This site asks a binder to handle charge and grease side by side: exposed glutamates sit among hydrophobic side chains on a helical surface, next to a loop with accessible backbone. The target was a phage protein from Flavobacteriaceae, and the binder was a 116-residue nanobody. All structures and binding effects here were computed, and none was measured.

Target: MNNIKAQKLLNKIQRDLMRNGIITNTLVNDLKELRPLVVEEGQPLLAKVIRLTYEHVEAYDSFNIAIPGDDPVEEGEEAPVQEETTGQESLDYLLSLMADPSNRVNEIELREYVNAFNEYAEEN

Starting nanobody: QLQLVESGGGLVQAGGSLRLSCTASGSSYPMGWFRQGPGKEREFVAYITNRYDNTYYADSVKGRFTISRDNAKNTLYLQMNSLKSEDTAVYYCAALLRGINREFVWGKGTRVTVSS

Predicted starting complex, target first:
Amino acid sequence: MNNIKAQKLLNKIQRDLMRNGIITNTLVNDLKELRPLVVEEGQPLLAKVIRLTYEHVEAYDSFNIAIPGDDPVEEGEEAPVQEETTGQESLDYLLSLMADPSNRVNEIELREYVNAFNEYAEEN
Amino acid sequence: QLQLVESGGGLVQAGGSLRLSCTASGSSYPMGWFRQGPGKEREFVAYITNRYDNTYYADSVKGRFTISRDNAKNTLYLQMNSLKSEDTAVYYCAALLRGINREFVWGKGTRVTVSS
């Protein structure tokens, strides 16, 4: 994102997450403020990911989406690492992707998060 | 350490086909193919994710190239059909590492030359 106001708000969200963890009301309100700025930049994928993020946090009072591609060592096996990397670490990673969405791999990973949000909503 | 070894490059006539291979040592990662043509910067070609096996392509190769993976062999493939002279490049296999400052590990590349 190139808008300085959006960048400052994203940086605030990232610092708050690192300092305080997920504070639902504050995080949701800040993301809802961020989304219009991203829409003004003409970034529809990022606007969708922001919306899915605050809808998820509002619905579950947490962030339960694992980093896409953190697969178990063996196919189908539950991994303790997945539990350690789900909530706050996954959200921090997602926020870092939002900072540079023009990078093609970052765009792909954002799309993988969309898939993960949808999968989670179908099962929960 | 993760090592990537490409093979399958060569000289091929326009309209022809080649299949590139990339063997990875170790775990499953999101992986892709990039290429660098003469006088050009390295560009994205194709990518496959490791959780959903979703595939992504540059617009210039959609419908002609197919990326796939064989997890049993830790091997990434790029099937290239209907090759054009503009596909002439060194093709690089890459894997995304997230635990080390989020960077790509690159292979040495395999040269593809498409003659008219």

Numbering runs sequentially along each chain, with no antibody scheme. At the start, binder F44, Y47, Y56 and F104 covered the patch around target V105 and I108, while binder R98 and R102 reached target Y93 and E109. Each mutant was built on the current lead, the best design up to that point, and compared with it.

## Mutant 1: N54→S/E103→R

Bearing N54→S/E103→R, the nanobody was predicted to bind more strongly. Binder N54 had hydrogen-bonded to target E112 and rested against it, whereas serine only grazed it. Position 103 had no lasting contact either way. Reversing its charge might suit this acidic site, but neither swap was isolated. Both were carried forward.

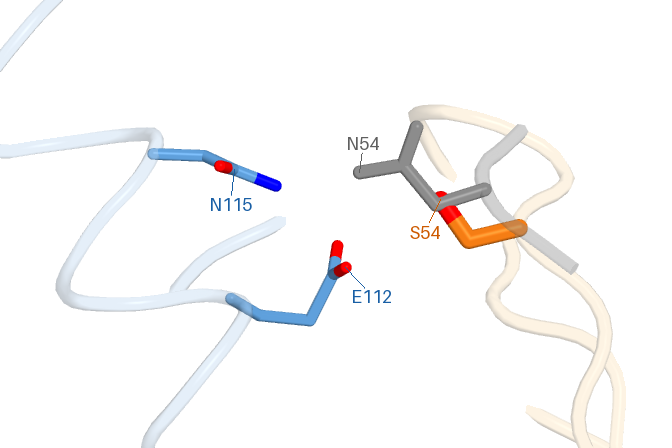
N54→S beside target E112 and N115, with the old side chain gray, the new one orange and target residues blue. Each close-up shows one of several predicted models, with close polar atoms joined by dashes; the text goes by what most predictions agree on, which may be fewer bonds.

## Mutant 2: F104→W

In predicted binding, F104→W was neither a gain nor a loss. Both rings lay against target V105. Binder T49 and S54 picked up hydrogen bonds to target E112, while binder R102 lost its salt bridge to target E109, so the changes may have cancelled. The current lead kept F104.

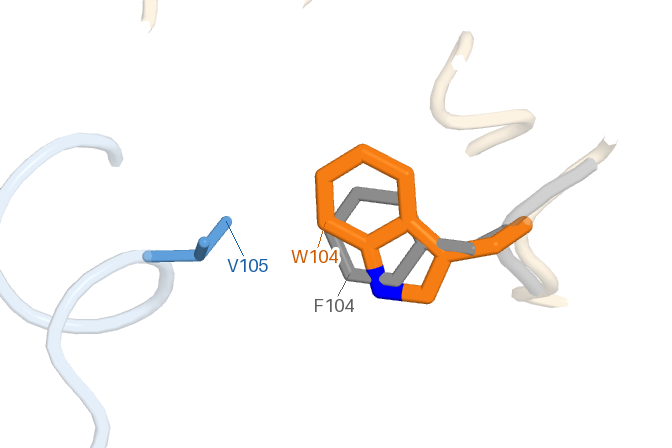
F104→W next to target V105.

## Mutant 3: R102→V

Once R102→V was made, the modelled interaction weakened. Arginine had hydrogen-bonded to target Y93 and N106, leaned on Y93 and formed a salt bridge with E109. Valine retained only the packing, which suggests that arginine's long reach and polar tip mattered. R102 stayed.

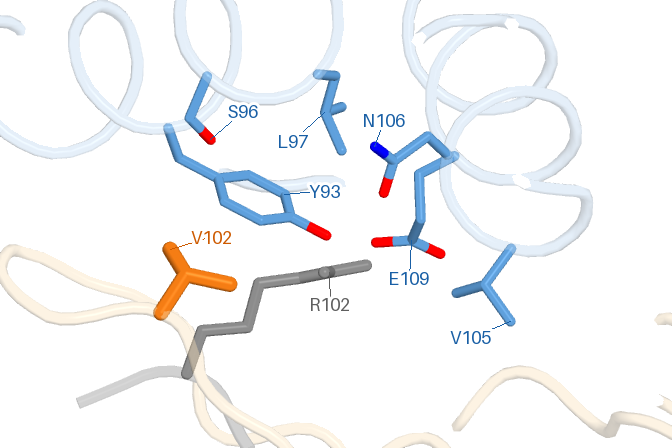
R102→V among target residues including Y93, N106 and E109.

## Mutant 4: S54→K/I100→H

With S54→K/I100→H, the nanobody was expected to bind less strongly. Lysine formed a salt bridge with target E112, which serine had only brushed, and position 100 remained without a stable contact. However, the pose shifted: binder T49 lost its packing against target E112, and binder N50 lost its hold on target G69. The new ion pair apparently did not cover those costs, and both swaps were dropped.

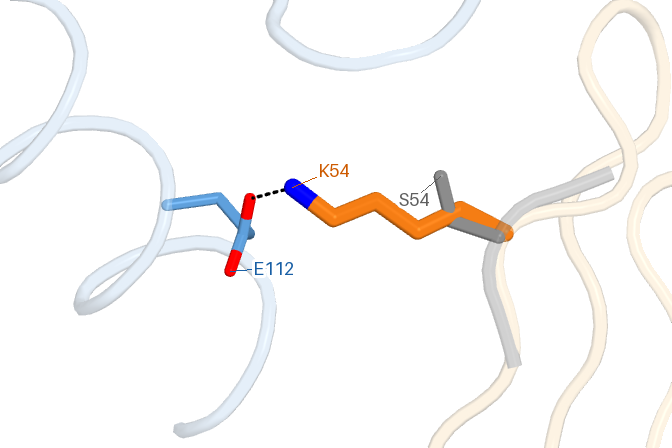
S54→K near target E112, with the old binder superimposed on the new pose.

## Mutant 5: Y52→W

In terms of computed binding, Y52→W was a large improvement. Tyrosine had touched target E112 and hydrogen-bonded to E119. Tryptophan gave up that bond but spread across target P68, E112, N115 and A116, and spanning loop and helix with a broad ring probably explains the gain.

Binder T49 also gained a hydrogen bond to target E112 and binder Y56 reached target R111, although binder R102 lost its salt bridge. W52 joined the current lead.

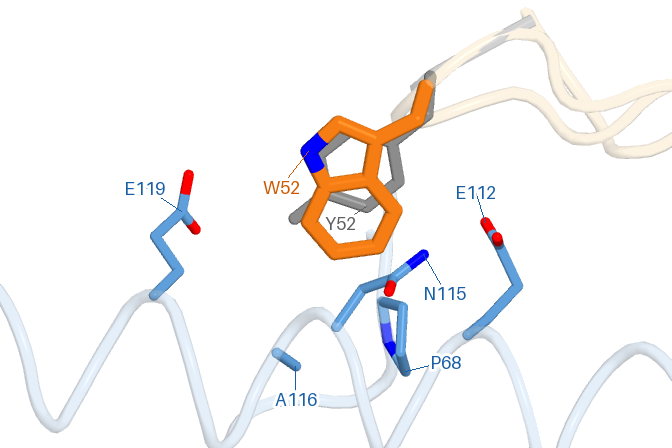
Y52→W with target P68, E112, N115, A116 and E119.

## Mutant 6: T55→L

After T55→L, the predicted interaction held about steady. Neither side chain made lasting contact with the target, so the added hydrophobic surface presumably had nothing to bury against. The current lead was unchanged.

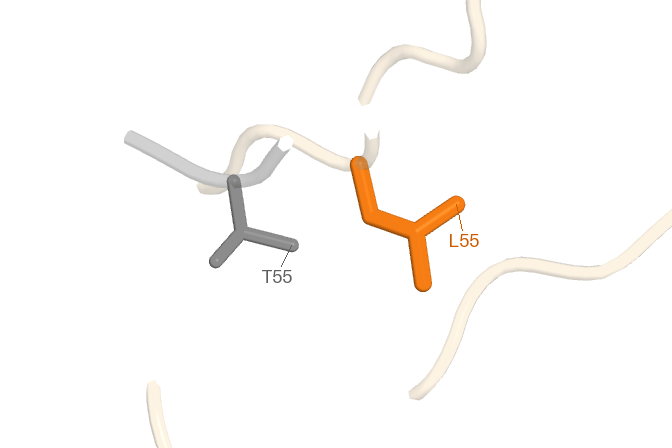
T55→L, with no target residue close enough to draw.

## Mutant 7: Y56→V

Carrying Y56→V, the nanobody was predicted to bind about as strongly as before. Tyrosine had covered target I108 and R111, while valine reached only I108. The neighbors seemed to compensate: binder T49 and S54 closed onto target I108, and binder Y47 hydrogen-bonded to target E109, though binder F44 and L96 each lost a contact. Y56 was retained.

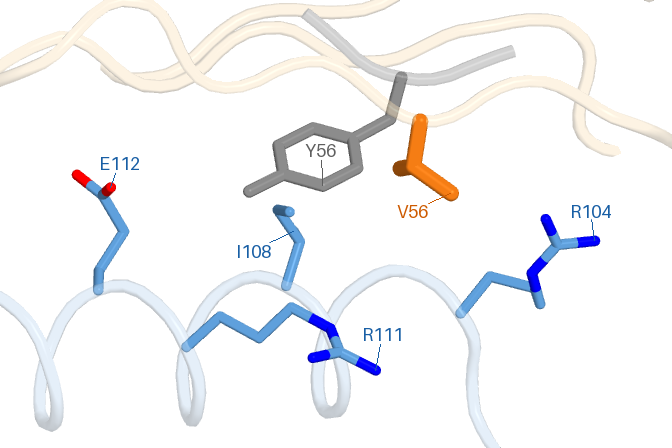
Y56→V with target R104, I108, R111 and E112.

## Mutant 8: I100→V

For modelled binding, I100→V was neither a step forward nor a step back. Isoleucine had only skimmed target E89, and valine had no consistent partner. Trimming such a peripheral side chain apparently cost little, and the swap was not adopted.

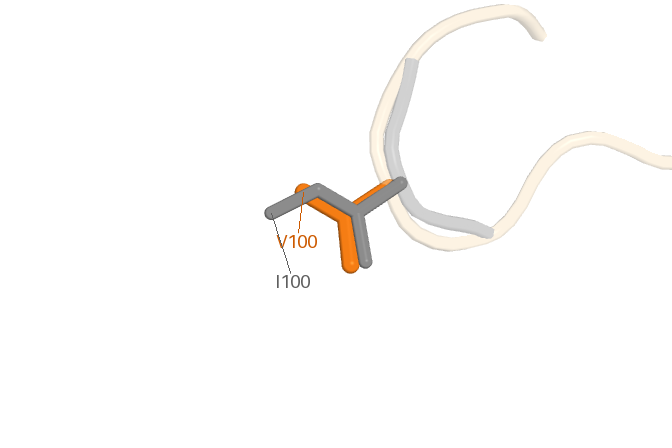
I100→V, with no target residue within drawing range.

## Mutant 9: R102→I

Once R102→I was introduced, the computed interaction was severely undermined. Isoleucine still sat against target Y93 but could not make arginine's hydrogen bonds to Y93 and N106. Binder Y56 also lost touch with target R111. The current lead already lacked the salt bridge from position 102, so arginine seemed to offer more than that ion pair. It stayed in place.

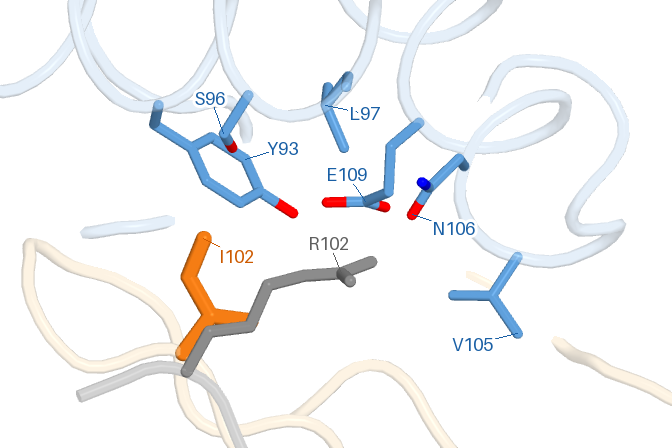
R102→I near target Y93, L97, N106 and E109.

## Mutant 10: W52→N/F104→I

Bearing W52→N/F104→I, the nanobody was predicted to bind far less strongly. Asparagine kept none of tryptophan's contacts with target P68, E112, N115 and A116, and isoleucine scarcely reached target V105, where phenylalanine had rested. A hydrogen bond to target E112 passed from binder T49 to Y56. Losing the indole is the likelier cause, though the pair cannot settle that. Neither swap was kept.

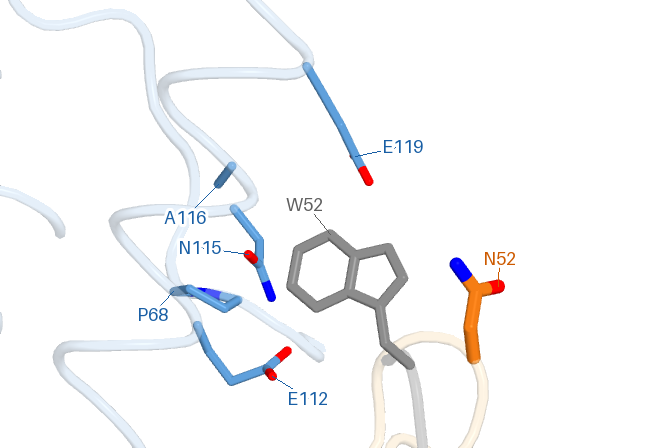
W52→N facing target P68, E112, N115, A116 and E119.

## Mutant 11: F104→S

In predicted affinity, F104→S was a step backward. Serine gave up the contact with target V105, and binder R102 lost its hydrogen bond to target Y93. New packing by binder R51 and I100, against target P68 and E89 respectively, apparently fell short of compensating. Some hydrophobic bulk seemed useful here, and serine was set aside.

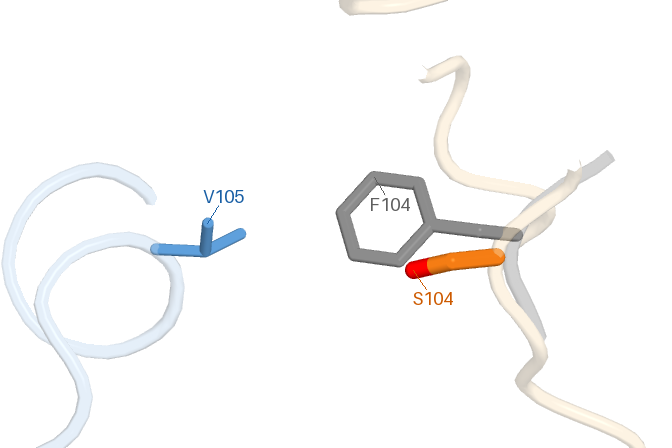
F104→S beside target V105.

## Mutant 12: R98→W

With R98→W in place, the modelled interaction was greatly weakened. Arginine had lain along target I67 and Y93, hydrogen-bonded to the P68 backbone and paired with E109. Tryptophan touched target I67, G69, D70 and Y93 and bonded to the G69 backbone, but the pose moved and binder R51 came off target G69. Broader packing seemingly could not replace a well-placed charge, so R98 remained.

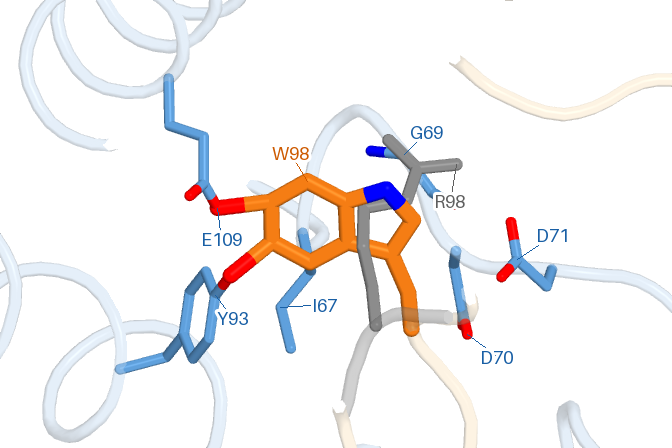
R98→W near target I67, G69, D70, Y93 and E109, with the old binder superimposed on the new pose.

## Mutant 13: R102→Y

Carrying R102→Y, the nanobody was expected to bind much more weakly. Tyrosine preserved the packing against target Y93 and the hydrogen bond to N106, but lost the bond to Y93. Binder R98 gained contact with target P68. Such modest changes do not fully explain the drop, though the missing positive charge may have contributed. The swap was discarded.

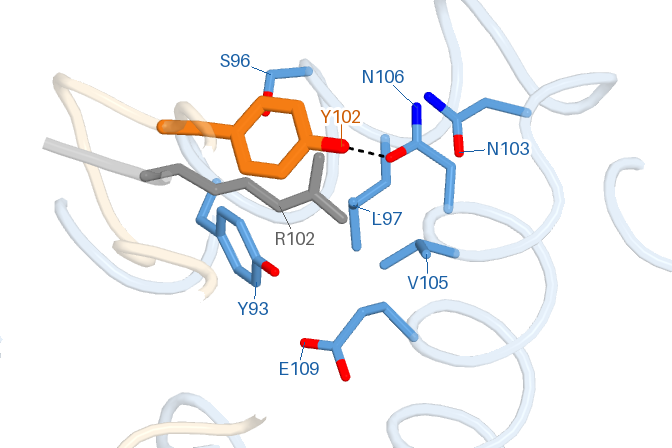
R102→Y among target residues including Y93, N106 and E109.

## Mutant 14: F104→L

In terms of predicted binding, F104→L was an improvement over the current lead. Leucine made only glancing contact with target V105, less than phenylalanine had. However, binder R98 regained its hydrogen bond to target Y93, and binder R102 its salt bridge to target E109. The benefit may have been indirect, with a smaller but still hydrophobic neighbor letting the arginines settle. L104 was carried forward.

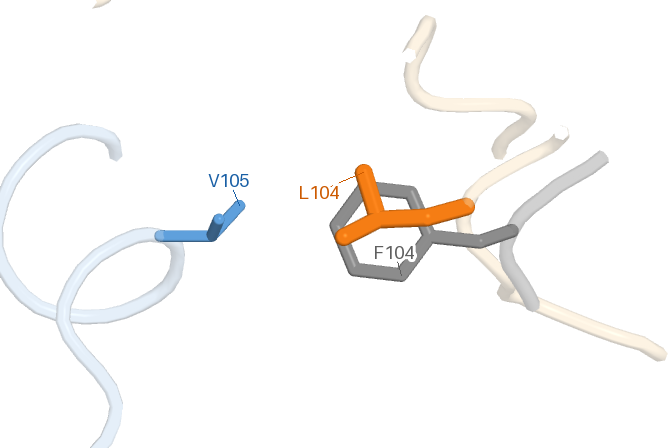
F104→L alongside target V105.

## Mutant 15: N50→S

Once N50→S was made, the computed interaction was undermined. Asparagine had nestled against target G69 and hydrogen-bonded to its backbone, whereas serine hardly met P68 or G69. Binder R51 gained a salt bridge to target D71, but that apparently did not make up for the shorter reach. The current lead kept N50.

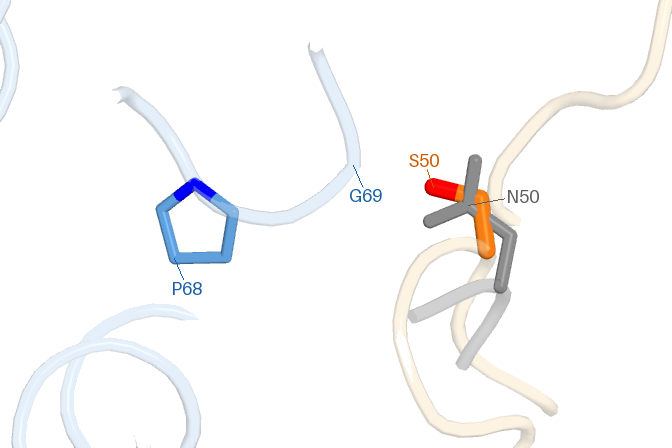
N50→S beside target P68 and G69.

## Mutant 16: W52→P/R98→H

With W52→P/R98→H, the nanobody was predicted to bind far less tightly. Proline lost all of tryptophan's packing. Histidine still touched target I67 and Y93 and hydrogen-bonded to Y93 and E109, but lacked arginine's salt bridge and its bonds to the target loop backbone.

Binder R102 also lost its salt bridge, and binder Y56 replaced T49 and S54 in hydrogen bonding to target E112. Either swap could have done much of the damage, and neither was retained.

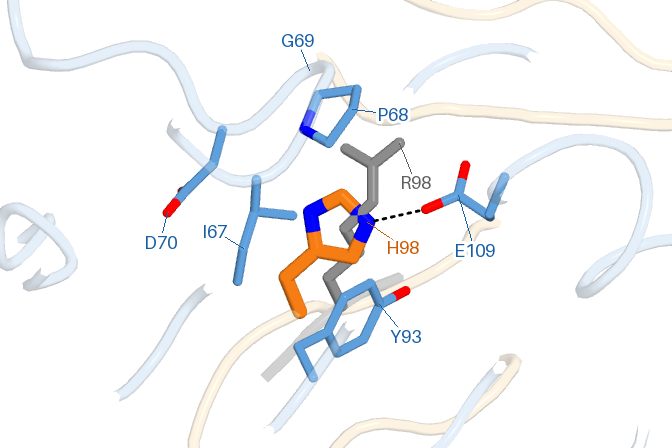
R98→H with target I67, P68, G69, D70, Y93 and E109.

## Mutant 17: L96→Y

For modelled binding, L96→Y was a step back. Tyrosine kept leucine's packing against target V105 and E109 and added a hydrogen bond to target Y93. Yet binder R98 and R102 both lost their bonds to that same residue, which suggests competition for its hydroxyl. Binder R102 gained a bond to target S96, and binder N50 lost packing against target G69. Leucine stayed.

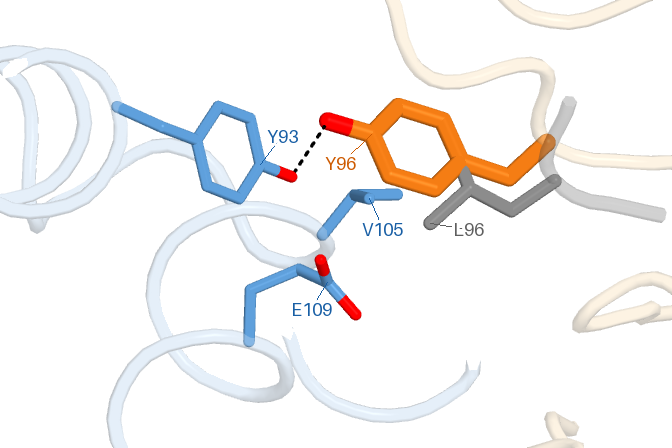
L96→Y with target Y93, V105 and E109.

## Mutant 18: L96→Y/R102→T

After L96→Y/R102→T, the predicted interaction was much weaker. Binder L96 and R102 had together engaged target Y93, V105, N106 and E109, but this mutant could not be placed reliably on the target, leaving no new contacts to interpret. The result was consistent with earlier losses at both positions, and the pair was dropped.

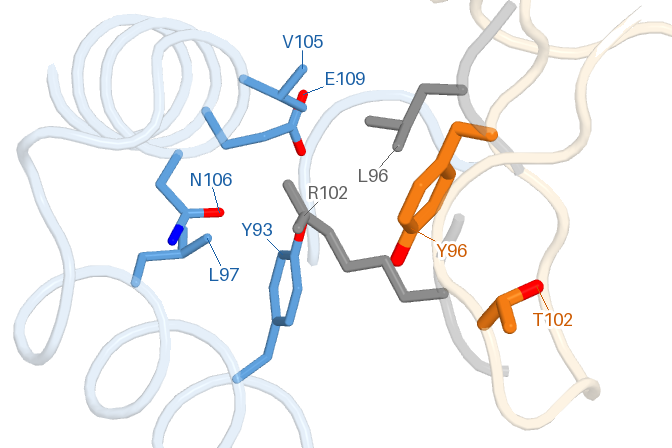
L96→Y/R102→T with target Y93, L97, V105, N106 and E109.

## The best design and what the site favors

The best design was mutant 14, carrying Y52→W/N54→S/E103→R/F104→L. It was predicted to bind far better than the start, with a confidently modelled interface.

Final nanobody: QLQLVESGGGLVQAGGSLRLSCTASGSSYPMGWFRQGPGKEREFVAYITNRWDSTYYADSVKGRFTISRDNAKNTLYLQMNSLKSEDTAVYYCAALLRGINRRLVWGKGTRVTVSS

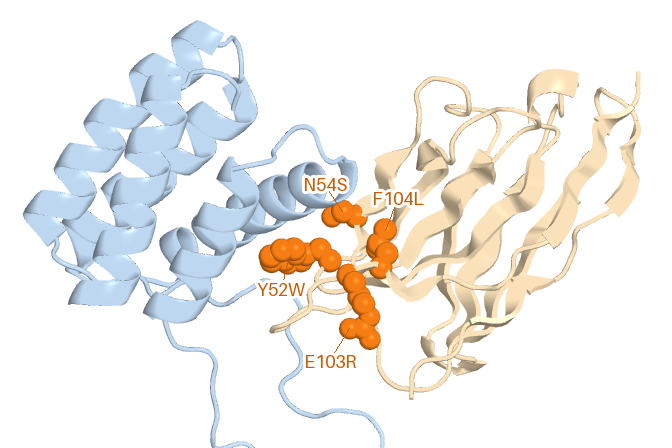
The whole final complex, with the target pale blue, the binder pale orange and side chains that differ from the start as orange spheres.

The predictions favor an interface carried by binder W52, R98 and R102. Position 52 is best served by a broad aromatic ring spanning target P68 and the helix around E112 and A116. Arginine at 98 links the target loop backbone to Y93 and E109, while arginine at 102 engages target Y93, N106 and E109. Every mutant that replaced either arginine fared worse.

Around that core, the models prefer asparagine at binder position 50 to reach the target G69 backbone, and leucine over tyrosine at binder position 96. At binder position 104, a medium-sized hydrophobic side chain suits best, with leucine ahead of the aromatics and serine behind them. Binder S54 and R103 are supported only as a pair, and positions 55, 56 and 100 tolerated the single swaps tried.

The predictions argue against shrinking the ring at binder position 52, trading the arginines for hydrophobic bulk, or adding a polar contact that comes at the expense of those already holding the target's loop and Y93.